# Antibody variants against a Lactobacillaceae reductase

The target was a reductase from Lactobacillaceae, possibly a single domain of the full protein. Its site was mostly helical, with a neighboring loop and a little strand, and mixed charged side chains with hydrophobic patches.

Target sequence: MLVRYRKDYQKIALGLLSLVKDLRKDNRFMEEMDWALANDWPIFLWKDMDDSHFIGIVILEIGDCYVLIRRLSFTPSERTGHNIFSLLDGVHDQYPHKRLMGTLATQPIISMWERNNE

Starting antibody Fv: VH: EVQLVESGGGLVKPGGSLRLSCAASGFTFDDYDMHWVRQTPEKRLEWVATIDDDGNRKYFPDSVKGRFTISRDNAKNSLYLQMNSLRAEDTAVYYCARALGPGGGSSEFIMGVWGQGTTVTVSS VL: DIVMTQTPLSLSVTPGQPASISCKSSQRLPGRKNFADINWYLQKPGQSPQLLIYYNSFRHSGVPDRFSGSGSGTDFTLKISRVEAEDVGVYYCMQSLKLPLTFGGGTKVEIK

Predicted complex (target, then binder):
Amino acid sequence: MLVRYRKDYQKIALGLLSLVKDLRKDNRFMEEMDWALANDWPIFLWKDMDDSHFIGIVILEIGDCYVLIRRLSFTPSERTGHNIFSLLDGVHDQYPHKRLMGTLATQPIISMWERNNE
Amino acid sequence: EVQLVESGGGLVKPGGSLRLSCAASGFTFDDYDMHWVRQTPEKRLEWVATIDDDGNRKYFPDSVKGRFTISRDNAKNSLYLQMNSLRAEDTAVYYCARALGPGGGSSEFIMGVWGQGTTVTVSS
Amino acid sequence: DIVMTQTPLSLSVTPGQPASISCKSSQRLPGRKNFADINWYLQKPGQSPQLLIYYNSFRHSGVPDRFSGSGSGTDFTLKISRVEAEDVGVYYCMQSLKLPLTFGGGTKVEIK
Repeated sequence: MLVRYRKDYQKIALGLLSLVKDLRKDNRFMEEMDWALANDWPIFLWKDMDDSHFIGIVILEIGDCYVLIRRLSFTPSERTGHNIFSLLDGVHDQYPHKRLMGTLATQPIISMWERNNE
Repeated sequence: EVQLVESGGGLVKPGGSLRLSCAASGFTFDDYDMHWVRQTPEKRLEWVATIDDDGNRKYFPDSVKGRFTISRDNAKNSLYLQMNSLRAEDTAVYYCARALGPGGGSSEFIMGVWGQGTTVTVSS
Repeated sequence: DIVMTQTPLSLSVTPGQPASISCKSSQRLPGRKNFADINWYLQKPGQSPQLLIYYNSFRHSGVPDRFSGSGSGTDFTLKISRVEAEDVGVYYCMQSLKLPLTFGGGTKVEIK
């Protein structure tokens, strides 16, 4: 289930961002969070319905006709096809008239998700 | 060309120890989660261990937990499996495997590239 | 632990004929039609395993389109539309939904 970021989730959100490989160095995950907030880019957490823990995070950039998946991260034991596709479904439901797009890092899984929805 | 080459297999007595090595080449080693998978004499495949790309997270099934340790040296493009308190049921061909895609994706638990294997025989 | 059960244990096929391999999981693998956390490997004689299909229906790079995966829930199938001599070996399914990662027992495919 997608849950919109709130400042009381900051510790958990930073923990999930720290799992992104290029963000681990020199605490760049903190700069990434600050940058997303400064640009008003939507941040969502993914809540596991079984145990009510946050297991994933997504940072979006919203365009006129698209939603760019800038960052996508799950805890390692939860990085499954099911969880990622459920999150992408949730993002699509939030922005039903926009096309999902990815960065070089995120586009492969988004392309698979898109083909599966056609 | 992506290559994974295992070494360190051999004959060992029950209760003994072995250290397996896997030399990686042809890709950016520190971008990928790595696995050990074994194949028993009955040709069954069993997952043995996973280590994440920076070596901080390690995962094992209950059958080897506490006896086996996985490690990596990213500077040397090398993966290791330390096997202690070996039992007859640990007799297998041990494969080094690379995740299908780089870290941060769901394909991290899908073995995309496999080595040739090294044989471990545990017998009195 | 999720147990993966493969049938048949072995299969003899005339070249050019279809083959079908079943894999059943002890727990539901949630997903969509033809998408789930199940993968297929082929071990050719004298070789290590190689990835054929991931996420139930996506062919790995270089895998011919005569290989296809399908199914949902607990019932999954690998199909070979026209078996060739190079397809000989042991086929394994693997679930990647939950640790521990678990494999099916294997299905040996031979040419008559």

The structures and outcomes here were all computed rather than measured, so experiments could tell a different story. Numbering is sequential along each chain. Antibody residues are marked heavy or light, and unmarked residues belong to the target.

In the starting model, the heavy chain reached K21, R24 and the loop around P76 and R79. The light chain covered the helical surfaces around G81, D89, M112 and N116.

## Design 1: heavy S106Y

Heavy S106Y in CDR-H3 left computed binding about the same. The serine had rested against I84. Tyrosine kept that contact, reached L72 and I109, and hydrogen-bonded to the L72 backbone. The extra contacts brought no clear benefit, so the starting design remained the running best.

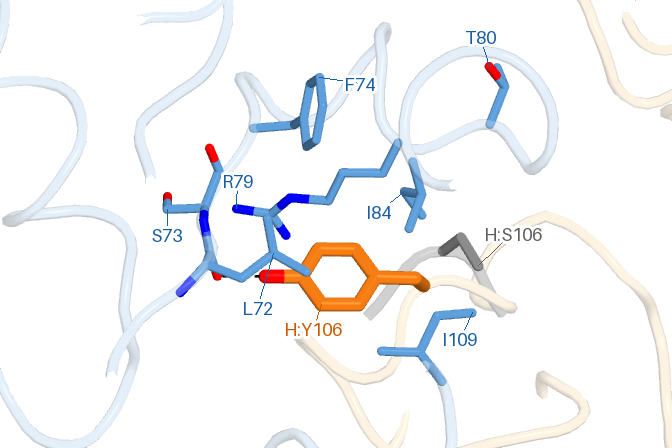
Heavy S106Y near L72, I84 and I109, with the old side chain gray, the new one orange and target residues blue. Here and below, any dashes link polar atoms that lie close in one sampled model; the discussion ignores those that don't recur across predictions.

## Design 2: heavy R57L, G104R and G105N, light Y55L

With heavy R57L, G104R and G105N plus light Y55L, the design ranked worse and was set aside. Heavy R57 in CDR-H2 had contacted P76, light Y55 in CDR-L2 had covered G81 and M112, and both CDR-H3 glycines had grazed R79. The variant could not be placed reliably. Lost packing, reduced loop flexibility or a new positive charge near R79 could each have contributed.

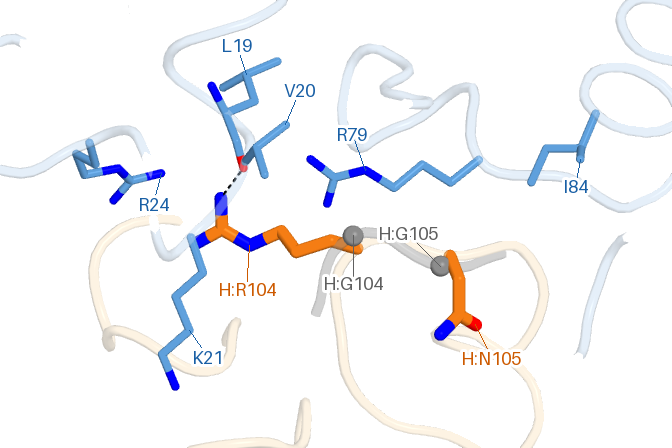
Heavy G104R and G105N, shown with K21, R24, R79 and I84.

## Design 3: light D37N

Computed binding went down sharply with light D37N in CDR-L1. The aspartate had sat against T80 and G81 and hydrogen-bonded to the backbone of G81 and H82, while the variant gave no dependable binding geometry.

Backbone NH groups at the start of a helix often favor a carboxylate. Asparagine has nearly the same shape, but removes the charge and swaps an acceptor for a donor, which probably explained the cost. The aspartate stayed.

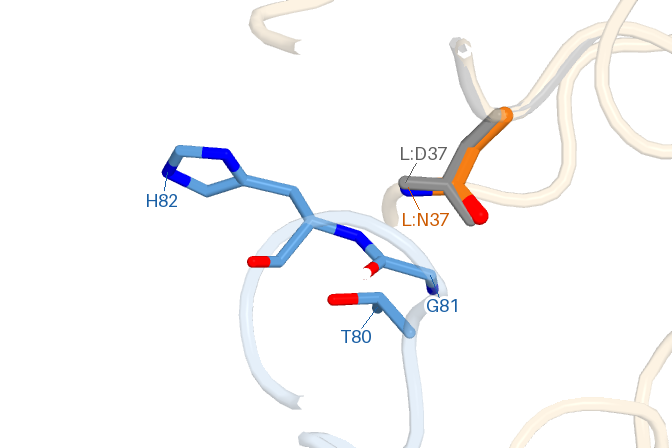
Light D37N laid onto the earlier design's pose, beside T80, G81 and H82.

## Design 4: heavy G103S and S106Y

Pairing heavy G103S with heavy S106Y ranked better and gave a new running best. Heavy position 103 had no steady target contact as either residue. Heavy Y106 kept the serine's contact with I84, added L72, F74 and R79, and hydrogen-bonded to the L72 backbone. Elsewhere, light Y55 gained I109, while heavy F109 lost P76 and light F35 lost N116.

Since the tyrosine alone had made little difference, heavy S103 may have helped by shaping CDR-H3. It was never tested alone, so whether it needed the tyrosine remained open.

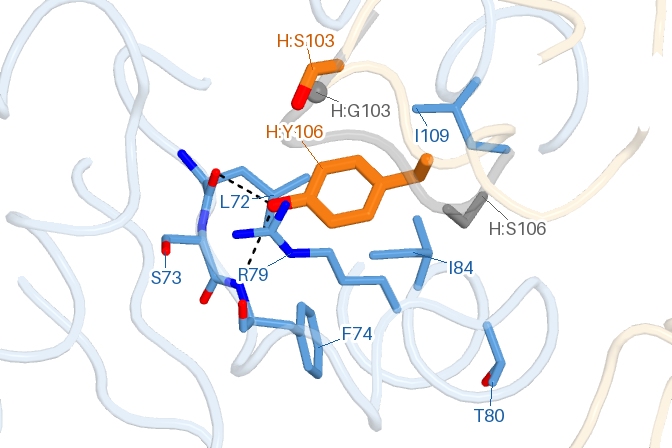
Heavy S106Y and G103S, shown with L72, F74, R79 and I84.

## Design 5: heavy Y106F, light F35Y

Heavy Y106F with light F35Y sent computed binding down, and neither was kept. The new phenylalanine still met L72, F74 and R79, but lost I84 and the hydrogen bond to L72. In CDR-L1, light Y35 kept F85 and traded G81 for packing and a backbone hydrogen bond with N116. Meanwhile, light R32 lost its bond to N116, and light Y55 lost I109. Either removing one hydroxyl or adding the other could have been responsible.

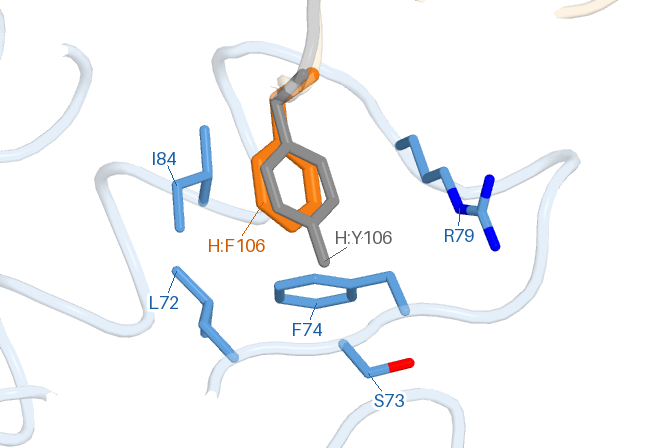
Heavy Y106F among L72, F74, R79 and I84.

## Design 6: heavy Y106F, light P30L, K33M and F58K

The combination of heavy Y106F with light P30L, K33M and F58K ranked far worse and was dropped. Previously, light P30 had lain against H82, light K33 had brushed N116, and light F58 had covered M112. No trustworthy pose emerged, so the cause was unclear. Besides removing the heavy Y106 hydroxyl, these substitutions took a rigid proline out of CDR-L1 and put a charge where a ring had met methionine.

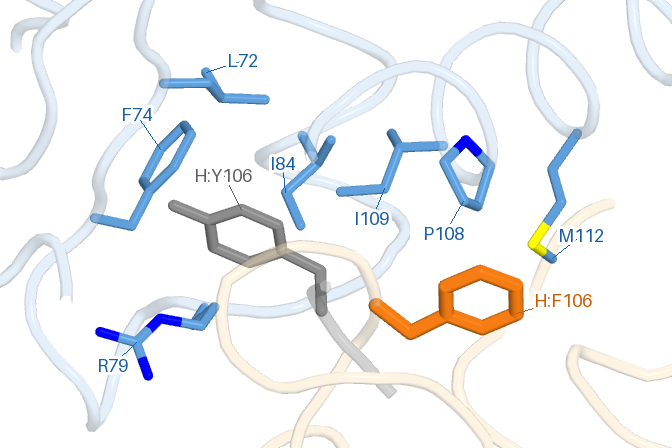
Heavy Y106F, shown with L72, F74, I84 and I109.

## Design 7: heavy D30I

Heavy D30I in CDR-H1 made no real difference to the ranking. In the running best, the aspartate only skimmed K21, and isoleucine found no lasting partner. There was apparently little to lose or gain at this edge, and the aspartate was retained.

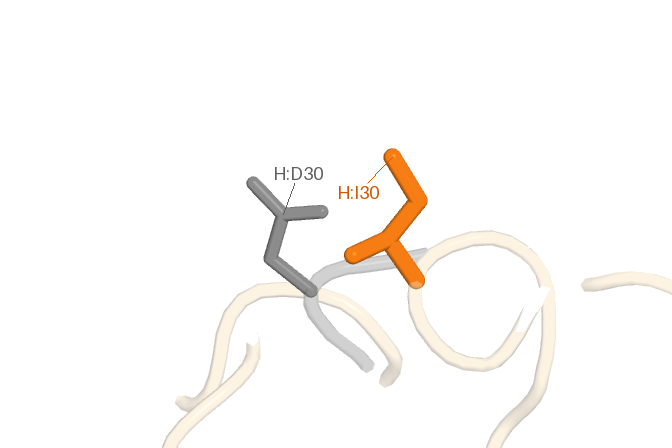
Heavy D30I, with no target residue close enough to draw.

## Design 8: heavy D54T, light R32N

Computed binding went down when heavy D54T was combined with light R32N. Heavy D54 in CDR-H2 had formed a salt bridge with R24, which threonine scarcely reached. Light R32 in CDR-L1 had paired with D89 and hydrogen-bonded to N116 and N117, whereas the shorter, neutral asparagine held only N116. Lost charge pairing was the likely cause, though the two effects could not be separated. The running best stood.

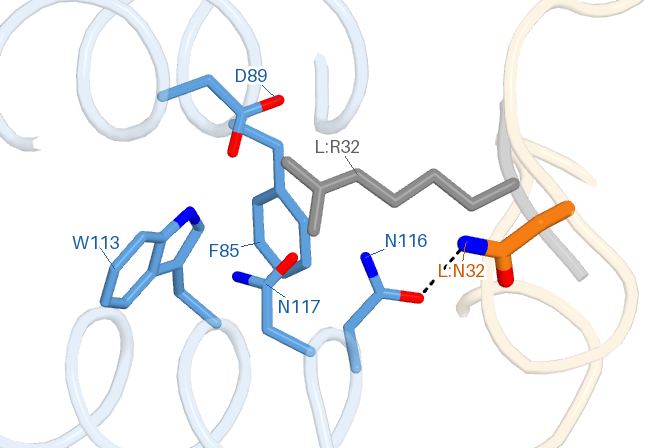
Light R32N near D89, N116 and N117.

## Design 9: light R32F

On its own, light R32F ranked far worse and was not kept. The arginine's links to D89, N116 and N117 gave way to a complex too uncertain to interpret. Phenylalanine offers bulk but neither charge nor side-chain hydrogen bonds, suggesting that this spot needed polar partners despite the nearby F85 and W113.

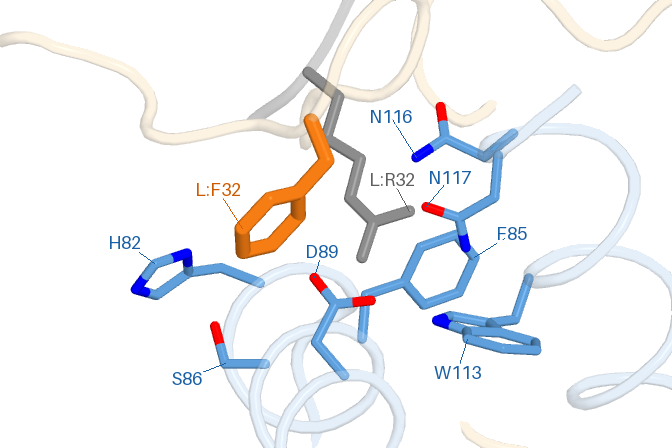
Light R32F, shown with F85, D89, W113, N116 and N117.

## Design 10: heavy Y106Q, light P30Q, R32W and K33H

Heavy Y106Q with light P30Q, R32W and K33H drove computed binding steeply down, leaving the running best unchanged. The old residues had contacted the L72 patch, H82 and the region around D89 and N116, but new contacts could not be assigned with confidence. Losing light R32 was a plausible cause given design 9, although the other substitutions may also have hurt.

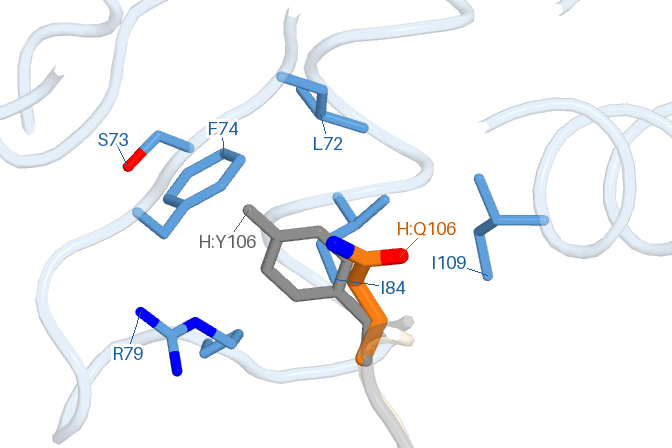
Heavy Y106Q beside L72, F74, R79 and I84.

## Design 11: heavy Y59G

The ranking held roughly level with heavy Y59G in CDR-H2. Tyrosine had made only glancing contact with P76, and glycine made no consistent contact. Heavy F109 picked up T80 as light D37 lost it, and heavy Y106 lost its hydrogen bond to L72, hinting that this bond was dispensable. The substitution was not carried forward.

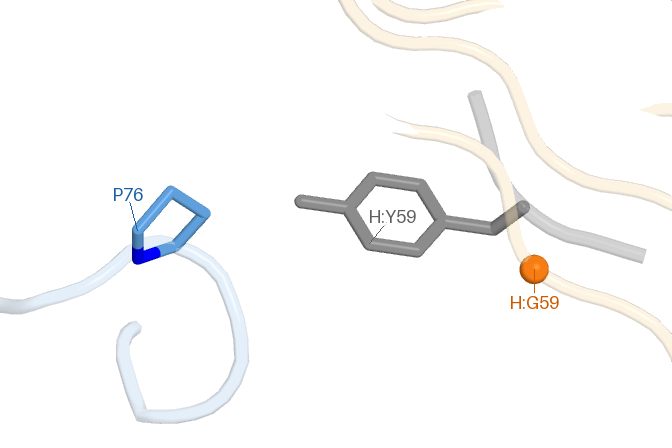
Heavy Y59G next to P76.

## Design 12: heavy R57Y

Computed binding went up with heavy R57Y, which joined the running best. Arginine had leaned on P76, while tyrosine spanned both P76 and L19. Heavy Y59 also gained packing against S77, as did heavy E108 against R79. An aromatic face probably suited the nonpolar proline and leucine better than a flexible, charged side chain did.

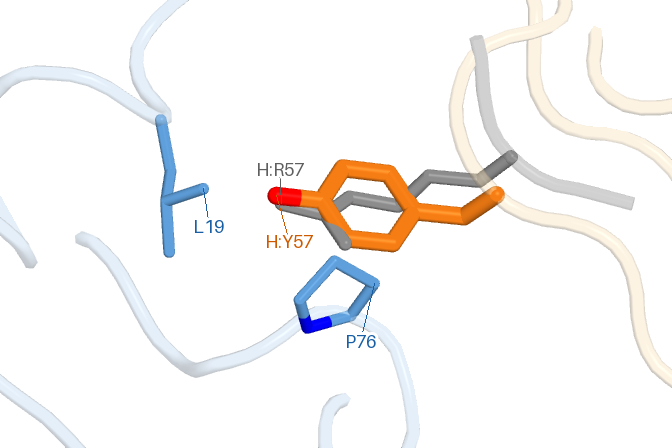
Heavy R57Y with L19 and P76.

## Design 13: heavy D33W

Heavy D33W in CDR-H1 ranked better and was carried forward. The aspartate had lacked a stable target contact, but tryptophan reached P76. Indole rings often stack well on proline, so the gain likely came from covering more of the patch already touched by heavy Y57.

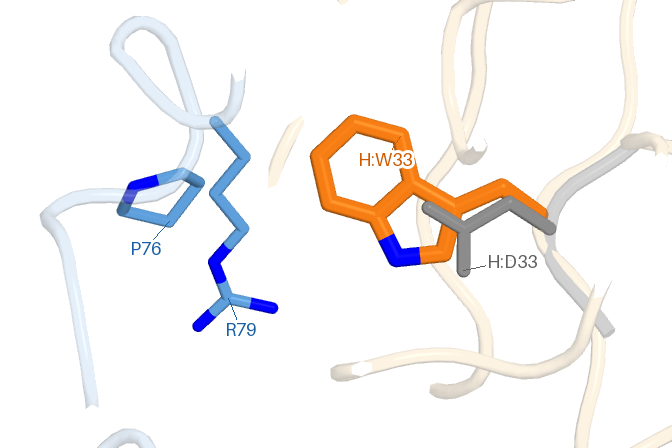
Heavy D33W beside P76 and R79.

## Design 14: heavy S107G, light Y54T, F58Y and H60A

Together, heavy S107G and light Y54T, F58Y and H60A moved computed binding up, and all entered the running best. In CDR-L2, light Y58 kept the old ring's contact with M112, hydrogen-bonded to that residue's backbone and reached R115. Light T54, in the framework, largely gave up the tyrosine's contact with M112. Heavy position 107 and light position 60 had no steady contacts before or after.

CDR-H3 contacts also shifted: heavy P102 gained A105, and heavy Y106 left L72 and F74 and picked up P108. The new hydroxyl and a resettled loop were both plausible contributors, but no substitution was isolated.

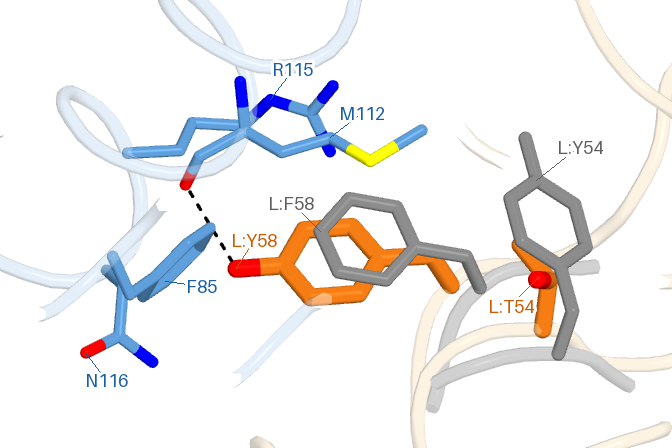
Light F58Y and Y54T, shown with F85, M112, R115 and N116.

## Design 15: heavy D54H and E108Q

The design carrying heavy D54H and E108Q ranked worse, so both acids stayed. Heavy D54 had formed salt bridges with K21 and R24, which histidine hardly contacted. In CDR-H3, heavy Q108 still lay against R79 but lost the glutamate's salt bridge. K21 also switched from heavy D53 to heavy D31, and heavy P102 lost A105. Removing negative charge opposite basic residues probably accounted for the decline.

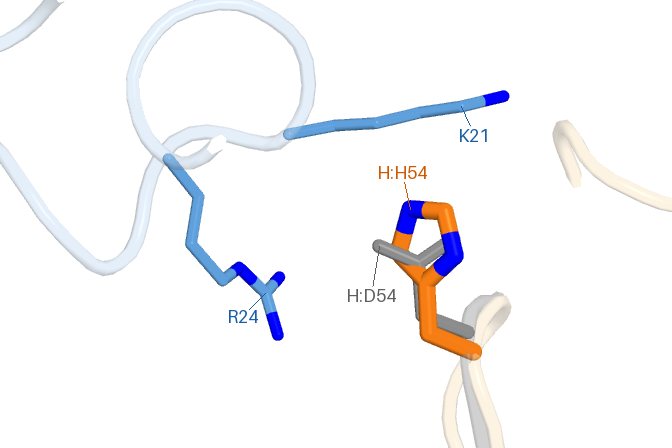
Heavy D54H near K21 and R24.

## The overall best and what the predictions favored

Design 14 was the overall best, ranking far better than the start, with a confidently predicted interface. It carried heavy D33W, R57Y, G103S, S106Y and S107G, plus light Y54T, F58Y and H60A.

Final sequence: VH: EVQLVESGGGLVKPGGSLRLSCAASGFTFDDYWMHWVRQTPEKRLEWVATIDDDGNYKYFPDSVKGRFTISRDNAKNSLYLQMNSLRAEDTAVYYCARALGPSGGYGEFIMGVWGQGTTVTVSS VL: DIVMTQTPLSLSVTPGQPASISCKSSQRLPGRKNFADINWYLQKPGQSPQLLITYNSYRASGVPDRFSGSGSGTDFTLKISRVEAEDVGVYYCMQSLKLPLTFGGGTKVEIK

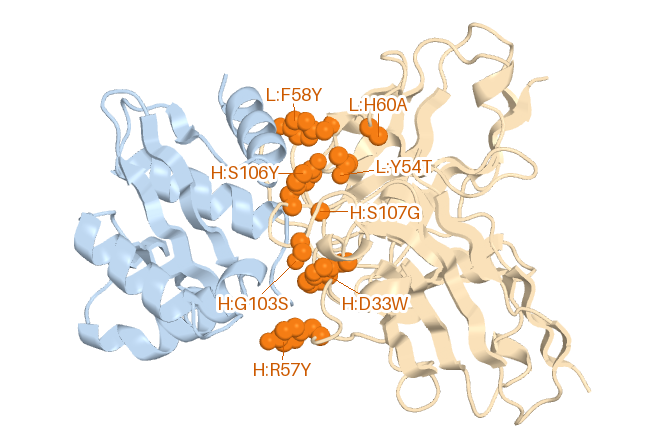
The whole final complex, with the target pale blue, the binder pale orange and side chains that differ from the start as orange spheres.

The predictions most clearly favored two polar anchors: aspartate at light 37 for the G81 and H82 backbone, and arginine at light 32 for D89, N116 and N117. Single substitutions also supported aromatics around P76, with tryptophan at heavy 33 and tyrosine at heavy 57.

Grouped substitutions gave less direct support for acids at heavy 54 and 108 facing K21, R24 and R79, tyrosines at light 55 and 58 over M112, and tyrosine at heavy 106 together with serine at heavy 103. Heavy 30 and 59 tolerated the replacements tried.

The changes to avoid, according to the predictions, were neutralizing light D37, putting an aromatic in place of light R32, and stripping out several salt bridges at once. Added bulk paid off most clearly near P76, with those polar anchors left intact.